Scientist: The target is the HIRAN protein from Prolixibacteraceae, possibly one domain of it: MNRFDFIKRIFLSGAAALVAKHAGAGVPERTTEIYLNSPYIAGFKYYNGSELEKHLKKNDELTLQRQPENPHDYFAVEVFRKNQKLGYLPRTDNKIVARMMDQGVKVKARIRSIDPEAQPFKRVKIRVYSEIKTGKM

The starting minibinder is: DDDEEEDYLRQLEILMDAAEDSSDPRPVLIVAIFLLQRFKKDSDDEDGDEDYEELKRMVRRRFRQYVSADAIDELFRWLLEDDDD

In silico complex, binder last:
Amino acid sequence: MNRFDFIKRIFLSGAAALVAKHAGAGVPERTTEIYLNSPYIAGFKYYNGSELEKHLKKNDELTLQRQPENPHDYFAVEVFRKNQKLGYLPRTDNKIVARMMDQGVKVKARIRSIDPEAQPFKRVKIRVYSEIKTGKM
Amino acid sequence: DDDEEEDYLRQLEILMDAAEDSSDPRPVLIVAIFLLQRFKKDSDDEDGDEDYEELKRMVRRRFRQYVSADAIDELFRWLLEDDDD
């Protein structure tokens, strides 16, 4: 059993001790973004090619997807725009984000900047953030 | 270039308040621990160490109402430790 499975079991045990909280039925949900980091997309040259780059714009919404079956990196996190893979979160900084996602944290990203003159590993910078429901304001 | 600065105390207060109304406070706690880790890395001096310990105590006190103390402590150890095996 890896550490993710162990922590998940501890949290499920702890969560079972929670007394039922009232649900805010009929009240619109509100969310807050909590900034996590601003990495460059890794592997960009292998997945997006020049064709996808032309369609990328600042503030484009991105989705993140865990890929624990990745044979090279258990903590791999894929980056997509719509249904098109752009690459991965960098291996140097993906472990804690991967762990957060595995524990149910909603993590999203969007394009922060694009520098078409930079090398591929520094071409697309993204903003990664968690989305937290604030329920009652 | 510099607009990613965060008010750690305000962000932690938002998270602690969100946990009160959440049906599952676990994801909120995880984000709070992440912010504490970043605060500690950003303020590597004696005043920062005292502030970090105070913020950590506030987070633990608030979340113990929803999550067992053992679970909180294990999550702190797990998320803050760098295990390269």

Colleague: Every structure and binding verdict here comes from prediction, not measurement.

Scientist: True or false: swapping in E74Q and L75I costs the binder some binding.

Colleague: False; predicted binding is retained. Neither helix 4 position holds a steady target contact before or after. Binder Asp2 and Glu5 gain salt bridges to target Arg112 without evident benefit, so the start remains the running best.

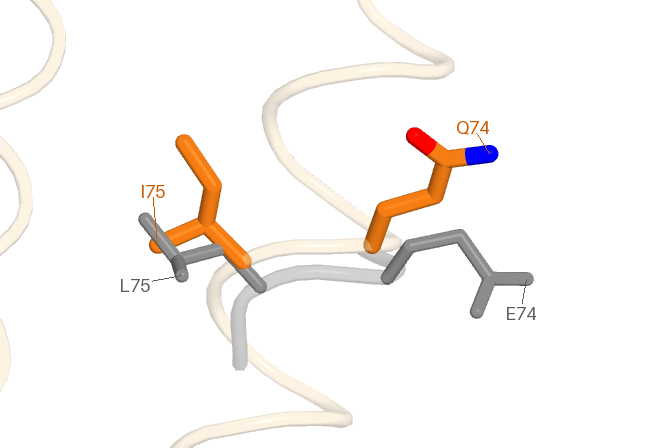
E74Q and L75I, with the old binder overlaid on the new pose, old side chains gray, new ones orange, and no target residues (otherwise blue) near enough to draw. Only one of the repeated predictions is pictured each time, with dashes for its possible hydrogen bonds; only those that persist from model to model count as bonds in the text.

Scientist: What does P27E do to binding?

Colleague: Improvement, as predicted. In helix 2, the proline lies against target Gly104 and Val105; glutamate keeps only Val105. The pose shifts, and binder Tyr8 and Gln11 gain hydrogen bonds to the target backbone at Leu36 and Tyr35. Removing a rigid proline may let the helix settle differently. This becomes the running best.

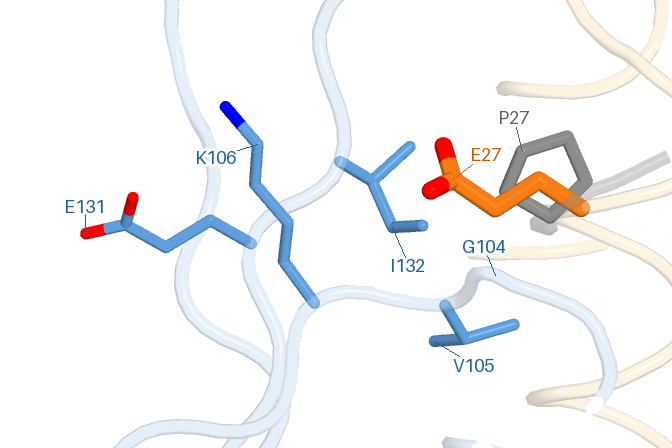
P27E near target Gly104 and Val105, with the old binder overlaid on the new pose.

Scientist: Should I prioritize E4K with E13D?

Colleague: No particular reason; predicted binding is about the same, so neither is kept. Lysine in the binder's opening loop loses salt bridges to target Arg112 and Arg127. In helix 1, the shorter Asp13 leaves target Ile10 and only grazes Ala17. Those lost contacts appear dispensable.

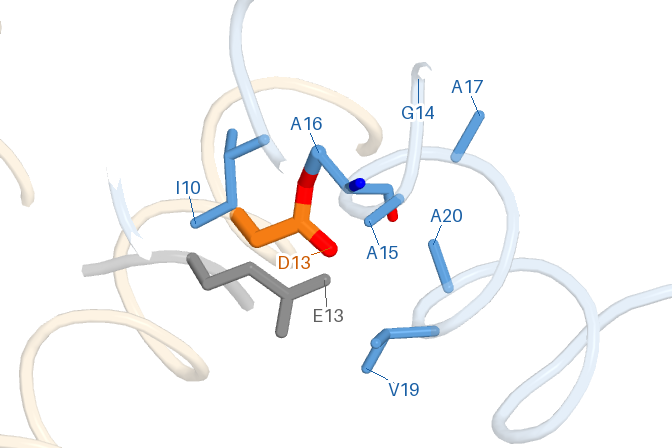
E13D near target Ile10 and Ala17.

Scientist: True or false: D17E with F39Y weakens binding.

Colleague: False; modelled binding holds level. The binder's longer Glu17 rests on target Ala16, where aspartate only brushed Gly14, while Tyr39 loses phenylalanine's contact with target Arg3. The running best stands.

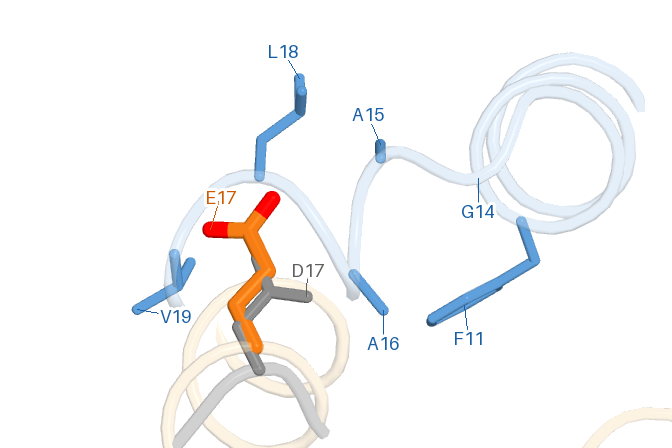
D17E near target Gly14 and Ala16.

Scientist: Give me a verdict on the effect of F34G.

Colleague: None, by prediction. The helix 2 ring covers target Leu36, Ile96, Val97 and Met100, a hydrophobic patch that glycine hardly reaches. New packing elsewhere, including binder Val31 against target Ser130 and Ile132, may compensate. Phe34 stays in the binder.

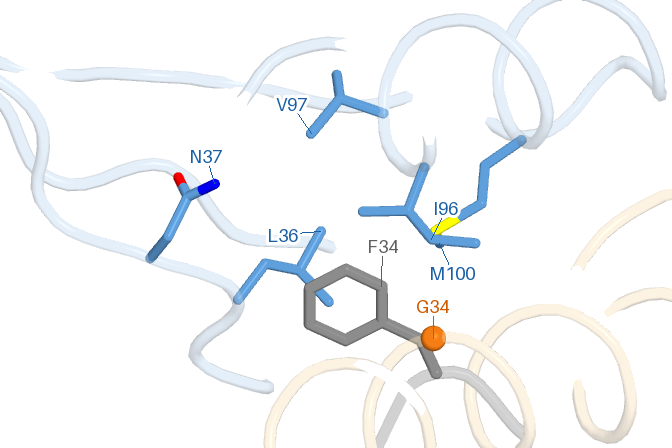
F34G near target Leu36, Ile96, Val97 and Met100.

Scientist: Does E27Q deserve priority?

Colleague: Not especially; expected binding is unchanged, and the binder keeps Glu27. Glutamine still meets target Val105 and adds a hydrogen bond to the Gly104 backbone. That suggests the earlier gain owes more to losing proline than to adding charge.

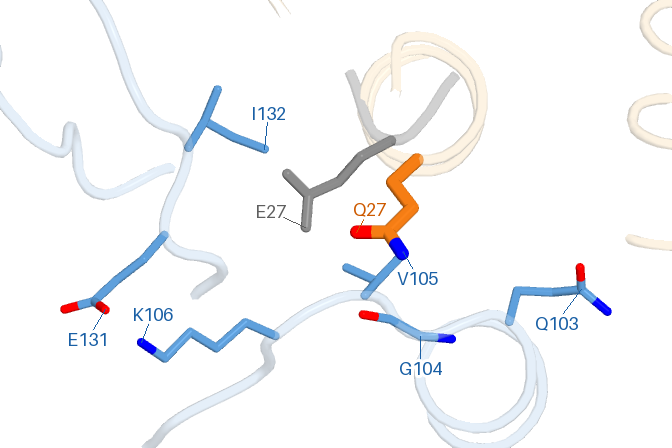
E27Q near target Gly104 and Val105.

Scientist: True or false: Y8A sacrifices some binding.

Colleague: False; computed binding is retained. Alanine in helix 1 gives up both the packing against target Tyr35 and the hydrogen bond to the Leu36 backbone, so neither looks essential. The swap is not carried forward.

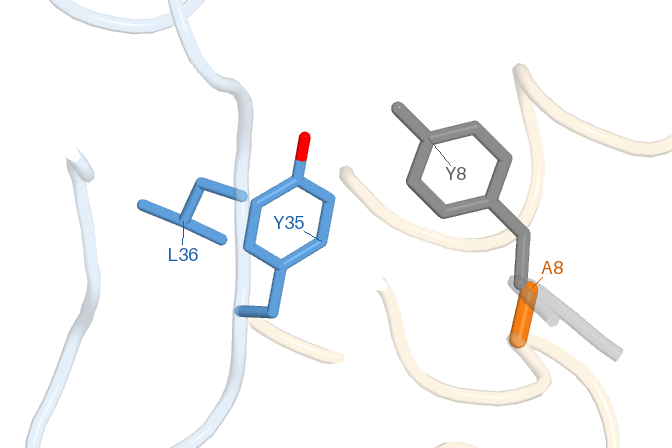
Y8A near target Tyr35 and Leu36.

Scientist: How would you sum up L9R?

Colleague: Decline, in the prediction, so it is dropped. Neither side chain has a steady target contact from this helix 1 position. Binder Tyr8 loses its contacts and Arg38 its salt bridge to target Asp93, but Y8A tolerates those same losses, so the contacts leave this unexplained.

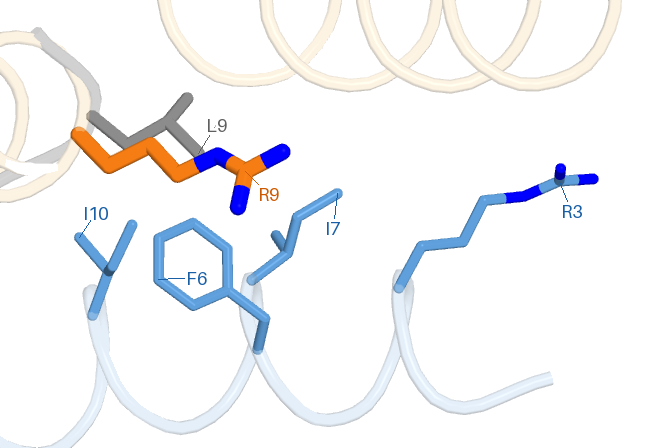
L9R near target Arg3, Phe6, Ile7 and Ile10.

Scientist: Should E54N move up my list?

Colleague: No particular reason; predicted binding stays level. This helix 3 position makes no lasting target contact as either an acid or an amide, and the running best is unchanged.

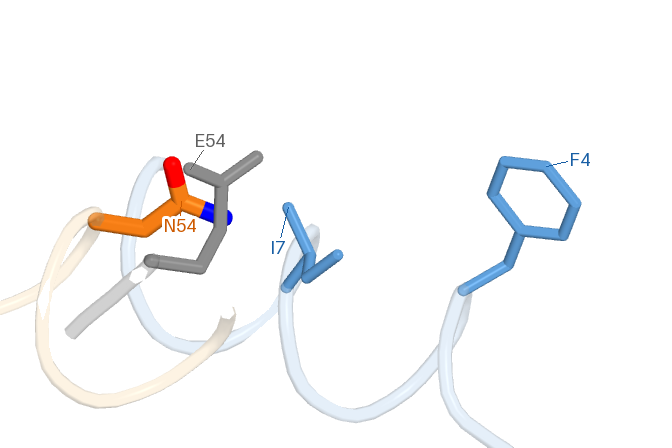
E54N near target Phe4 and Ile7.

Scientist: True or false: W78Y costs some binding.

Colleague: False; it gains predicted binding and joins P27E in the running best. Both rings in helix 4 lie against target Arg99 and Gln103, while the backbone hydrogen bond to Arg99 passes from binder residue 78 to Glu81. The smaller, polar-tipped ring may fit better beside these polar side chains.

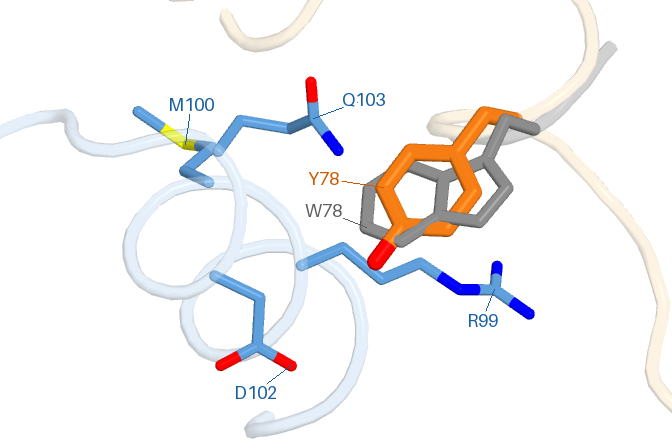
W78Y near target Arg99 and Gln103.

Scientist: What is your verdict on I30V?

Colleague: Decline, as modelled. Isoleucine in helix 2 touches target Met100, Gln103 and Val105; valine, one carbon smaller, no longer reaches Gln103. That extra reach probably helps fill the site, and the binder keeps Ile30.

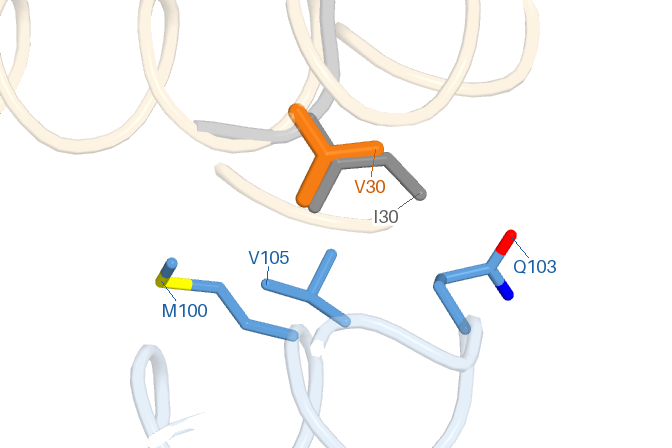
I30V near target Met100, Gln103 and Val105.

Scientist: Should I prioritize L75V?

Colleague: No, deprioritize it; predicted binding falls. Leucine in helix 4 only brushes target Gln103, but with valine that touch goes, the pose shifts, and binder Met58 leaves target Ile7. Since isoleucine is tolerated alongside E74Q, side-chain bulk here may help position the helices. Leucine stays.

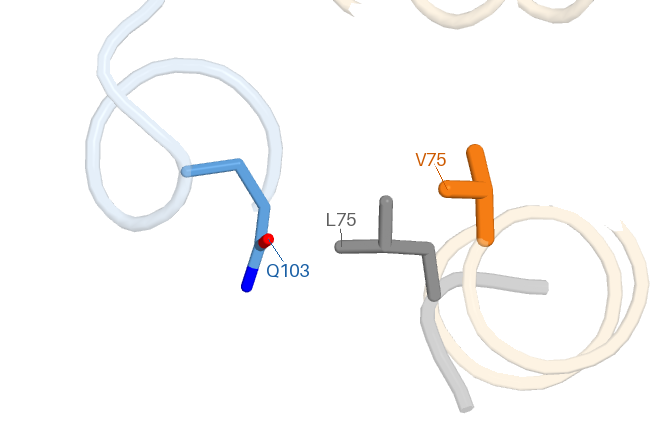
L75V near target Gln103.

Scientist: True or false: R38Q loses binding.

Colleague: False; computed binding is about the same. Glutamine in helix 2 loses arginine's hydrogen bond to the target's Leu36 backbone. The pose shifts and binder Tyr8 bonds to that backbone instead, perhaps compensating. The running best stands.

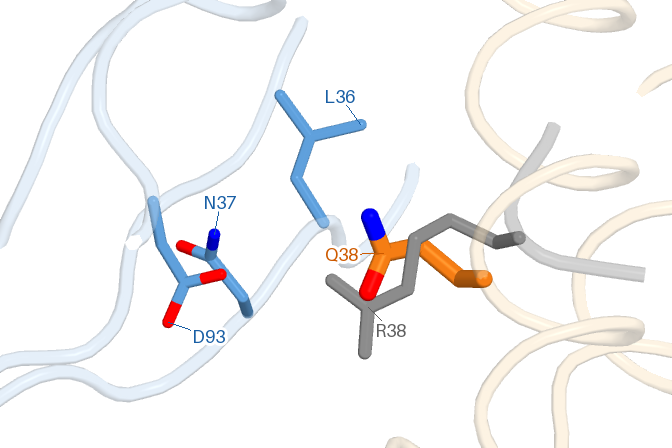
R38Q near target Leu36, Asn37 and Asp93.

Scientist: What comes of E5Y with L15Y?

Colleague: Decline, and a large predicted one, so both are dropped. Beforehand, binder Glu5 has no steady contact, while Leu15 in helix 1 nestles against target Ile34 and Ile132. The variant cannot be placed reliably, so its contacts are unknown. Tyrosine may be too bulky or polar for that hydrophobic strand surface, but neither swap is tested alone.

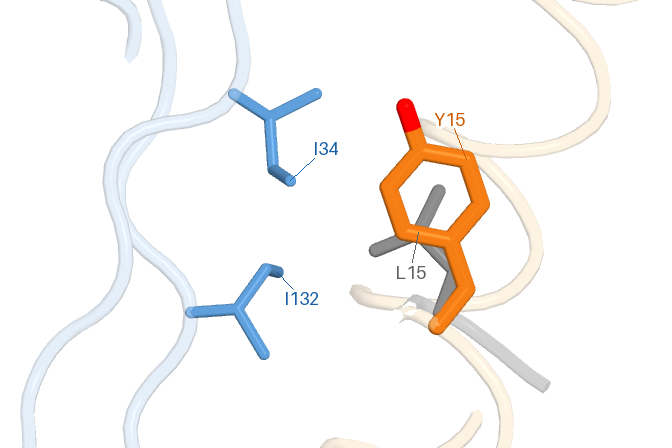
L15Y near target Ile34 and Ile132, with the variant overlaid on the earlier design's pose.

Scientist: Is L35A with Q37Y worth prioritizing?

Colleague: Yes; predicted binding rises, and both helix 2 swaps enter the running best. Alanine gives up leucine's contact with target Ile34. Tyrosine keeps glutamine's packing against target Ile96 and adds a hydrogen bond to Asp93. A ring with a hydroxyl plausibly suits a hydrophobic spot beside an acid, though the credit cannot be divided between the swaps.

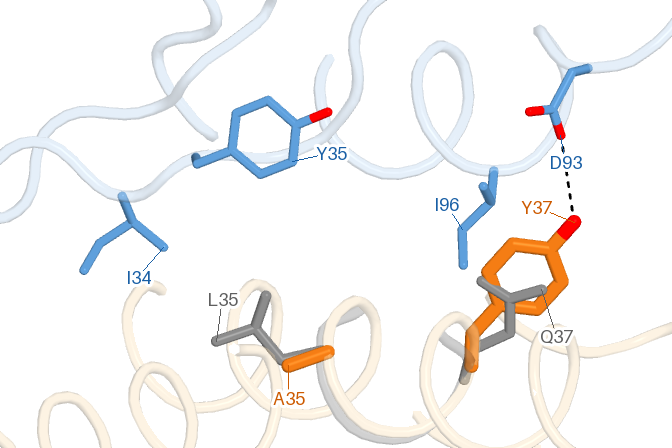
Q37Y and L35A near target Ile34, Asp93 and Ile96.

Scientist: True or false: R38Q costs binding on this new background.

Colleague: False; predicted binding is again retained. Arginine now only skims target Leu36, and glutamine skims Asn37. Binder Tyr37 loses its hydrogen bond to target Asp93, which cautions against crediting that bond alone for the previous gain. Arginine stays.

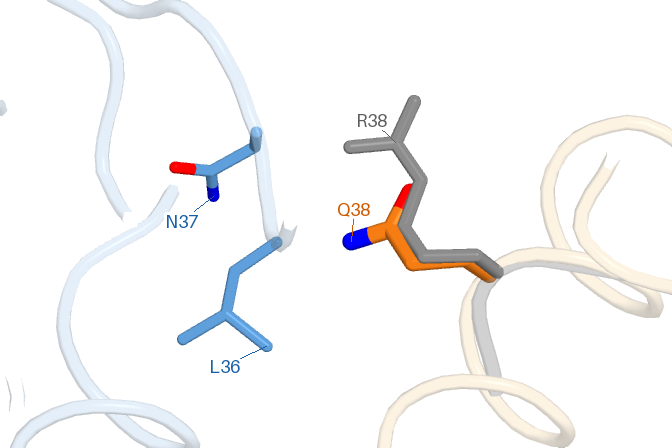
R38Q near target Leu36 and Asn37, with the old binder overlaid on the new pose.

Scientist: What verdict describes R62A with Y78W?

Colleague: Decline, as computed, so neither is kept. Alanine in helix 3 loses a faint touch on target Leu18, while tryptophan makes the same contacts as tyrosine with target Arg99 and Gln103. The result agrees with the earlier preference for tyrosine, but the contacts don't explain it, and R62A may contribute.

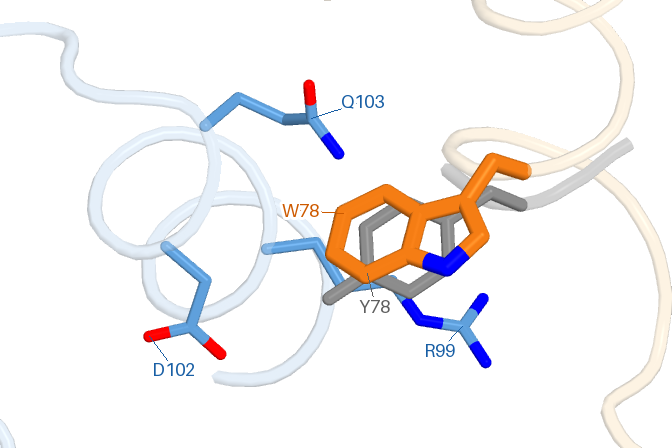
Y78W near target Arg99, Asp102 and Gln103.

Scientist: Should I favor Y8L when choosing binders to make?

Colleague: No particular reason; expected binding is unchanged. Binder Tyr8 has no steady target contact by now, and leucine finds none either. Binder Asp2 loses its salt bridge to target Arg112 at no apparent cost. The swap is set aside.

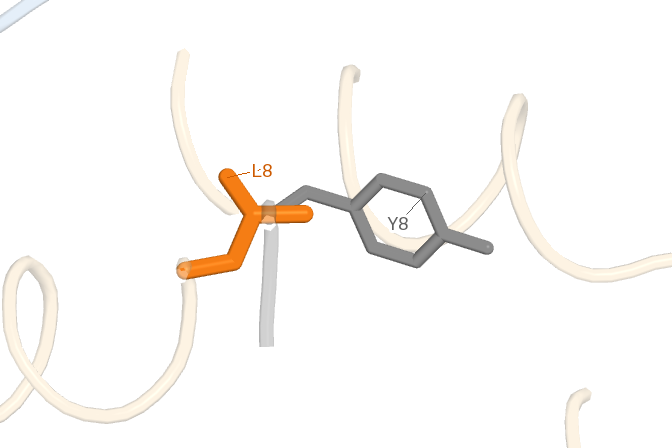
Y8L, with no target residue near enough to draw.

Scientist: True or false: D7E reduces binding.

Colleague: False; modelled binding holds. Neither acid engages the target steadily from this loop position. Binder Gln11 regains target Ile34, while binder Asp2 and Glu5 each lose a contact. The running best stands.

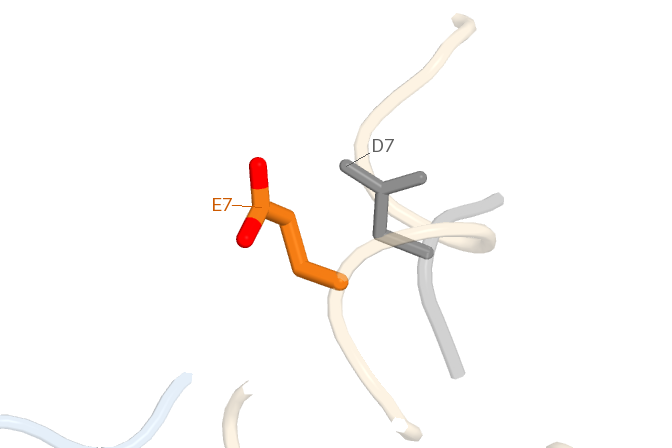
D7E, with no target residue near enough to draw.

Scientist: Which design is best overall?

Colleague: The one carrying P27E, L35A, Q37Y and W78Y. It is predicted to bind far better than the start, with a confidently modelled interface: DDDEEEDYLRQLEILMDAAEDSSDPREVLIVAIFALYRFKKDSDDEDGDEDYEELKRMVRRRFRQYVSADAIDELFRYLLEDDDD

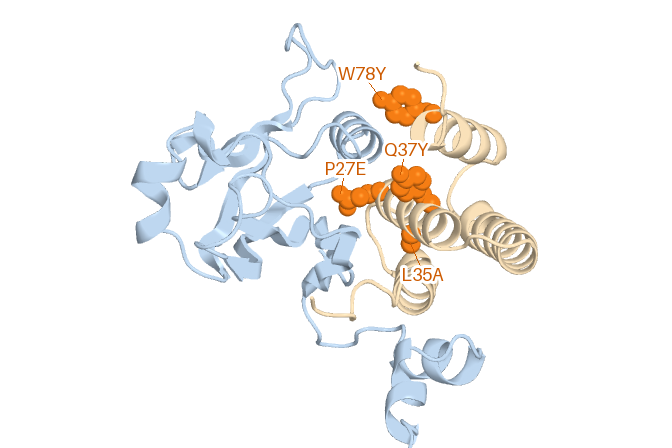
The whole final complex, with the target pale blue, the binder pale orange, and side chains that differ from the start as orange spheres.

Scientist: What does this target want from a binder?

Colleague: The predictions favor a hydrophobic center. Binder Leu15, Val28 and Val31 cover target Ile34 and Ile132, and binder Ile30 spans target Met100, Gln103 and Val105. Binder Phe34 lies across target Leu36, Ile96 and Met100, although glycine is tolerated there.

Around that center, they favor tyrosine at binder position 78, against target Arg99 and Gln103, and tyrosine at binder position 37, beside target Asp93 and Ile96, together with alanine at 35. Binder position 27 does better with glutamate or glutamine than with proline. The opening loop's salt bridges and the contacts of binder Tyr8 and Arg38 appear negotiable.

They argue against shrinking binder Ile30 or Leu75 to valine, placing arginine at position 9, pairing R62A with Y78W and, above all, pairing E5Y with L15Y. As binder Leu9 and Leu75 suggest, a residue with little direct contact can still matter to predicted binding.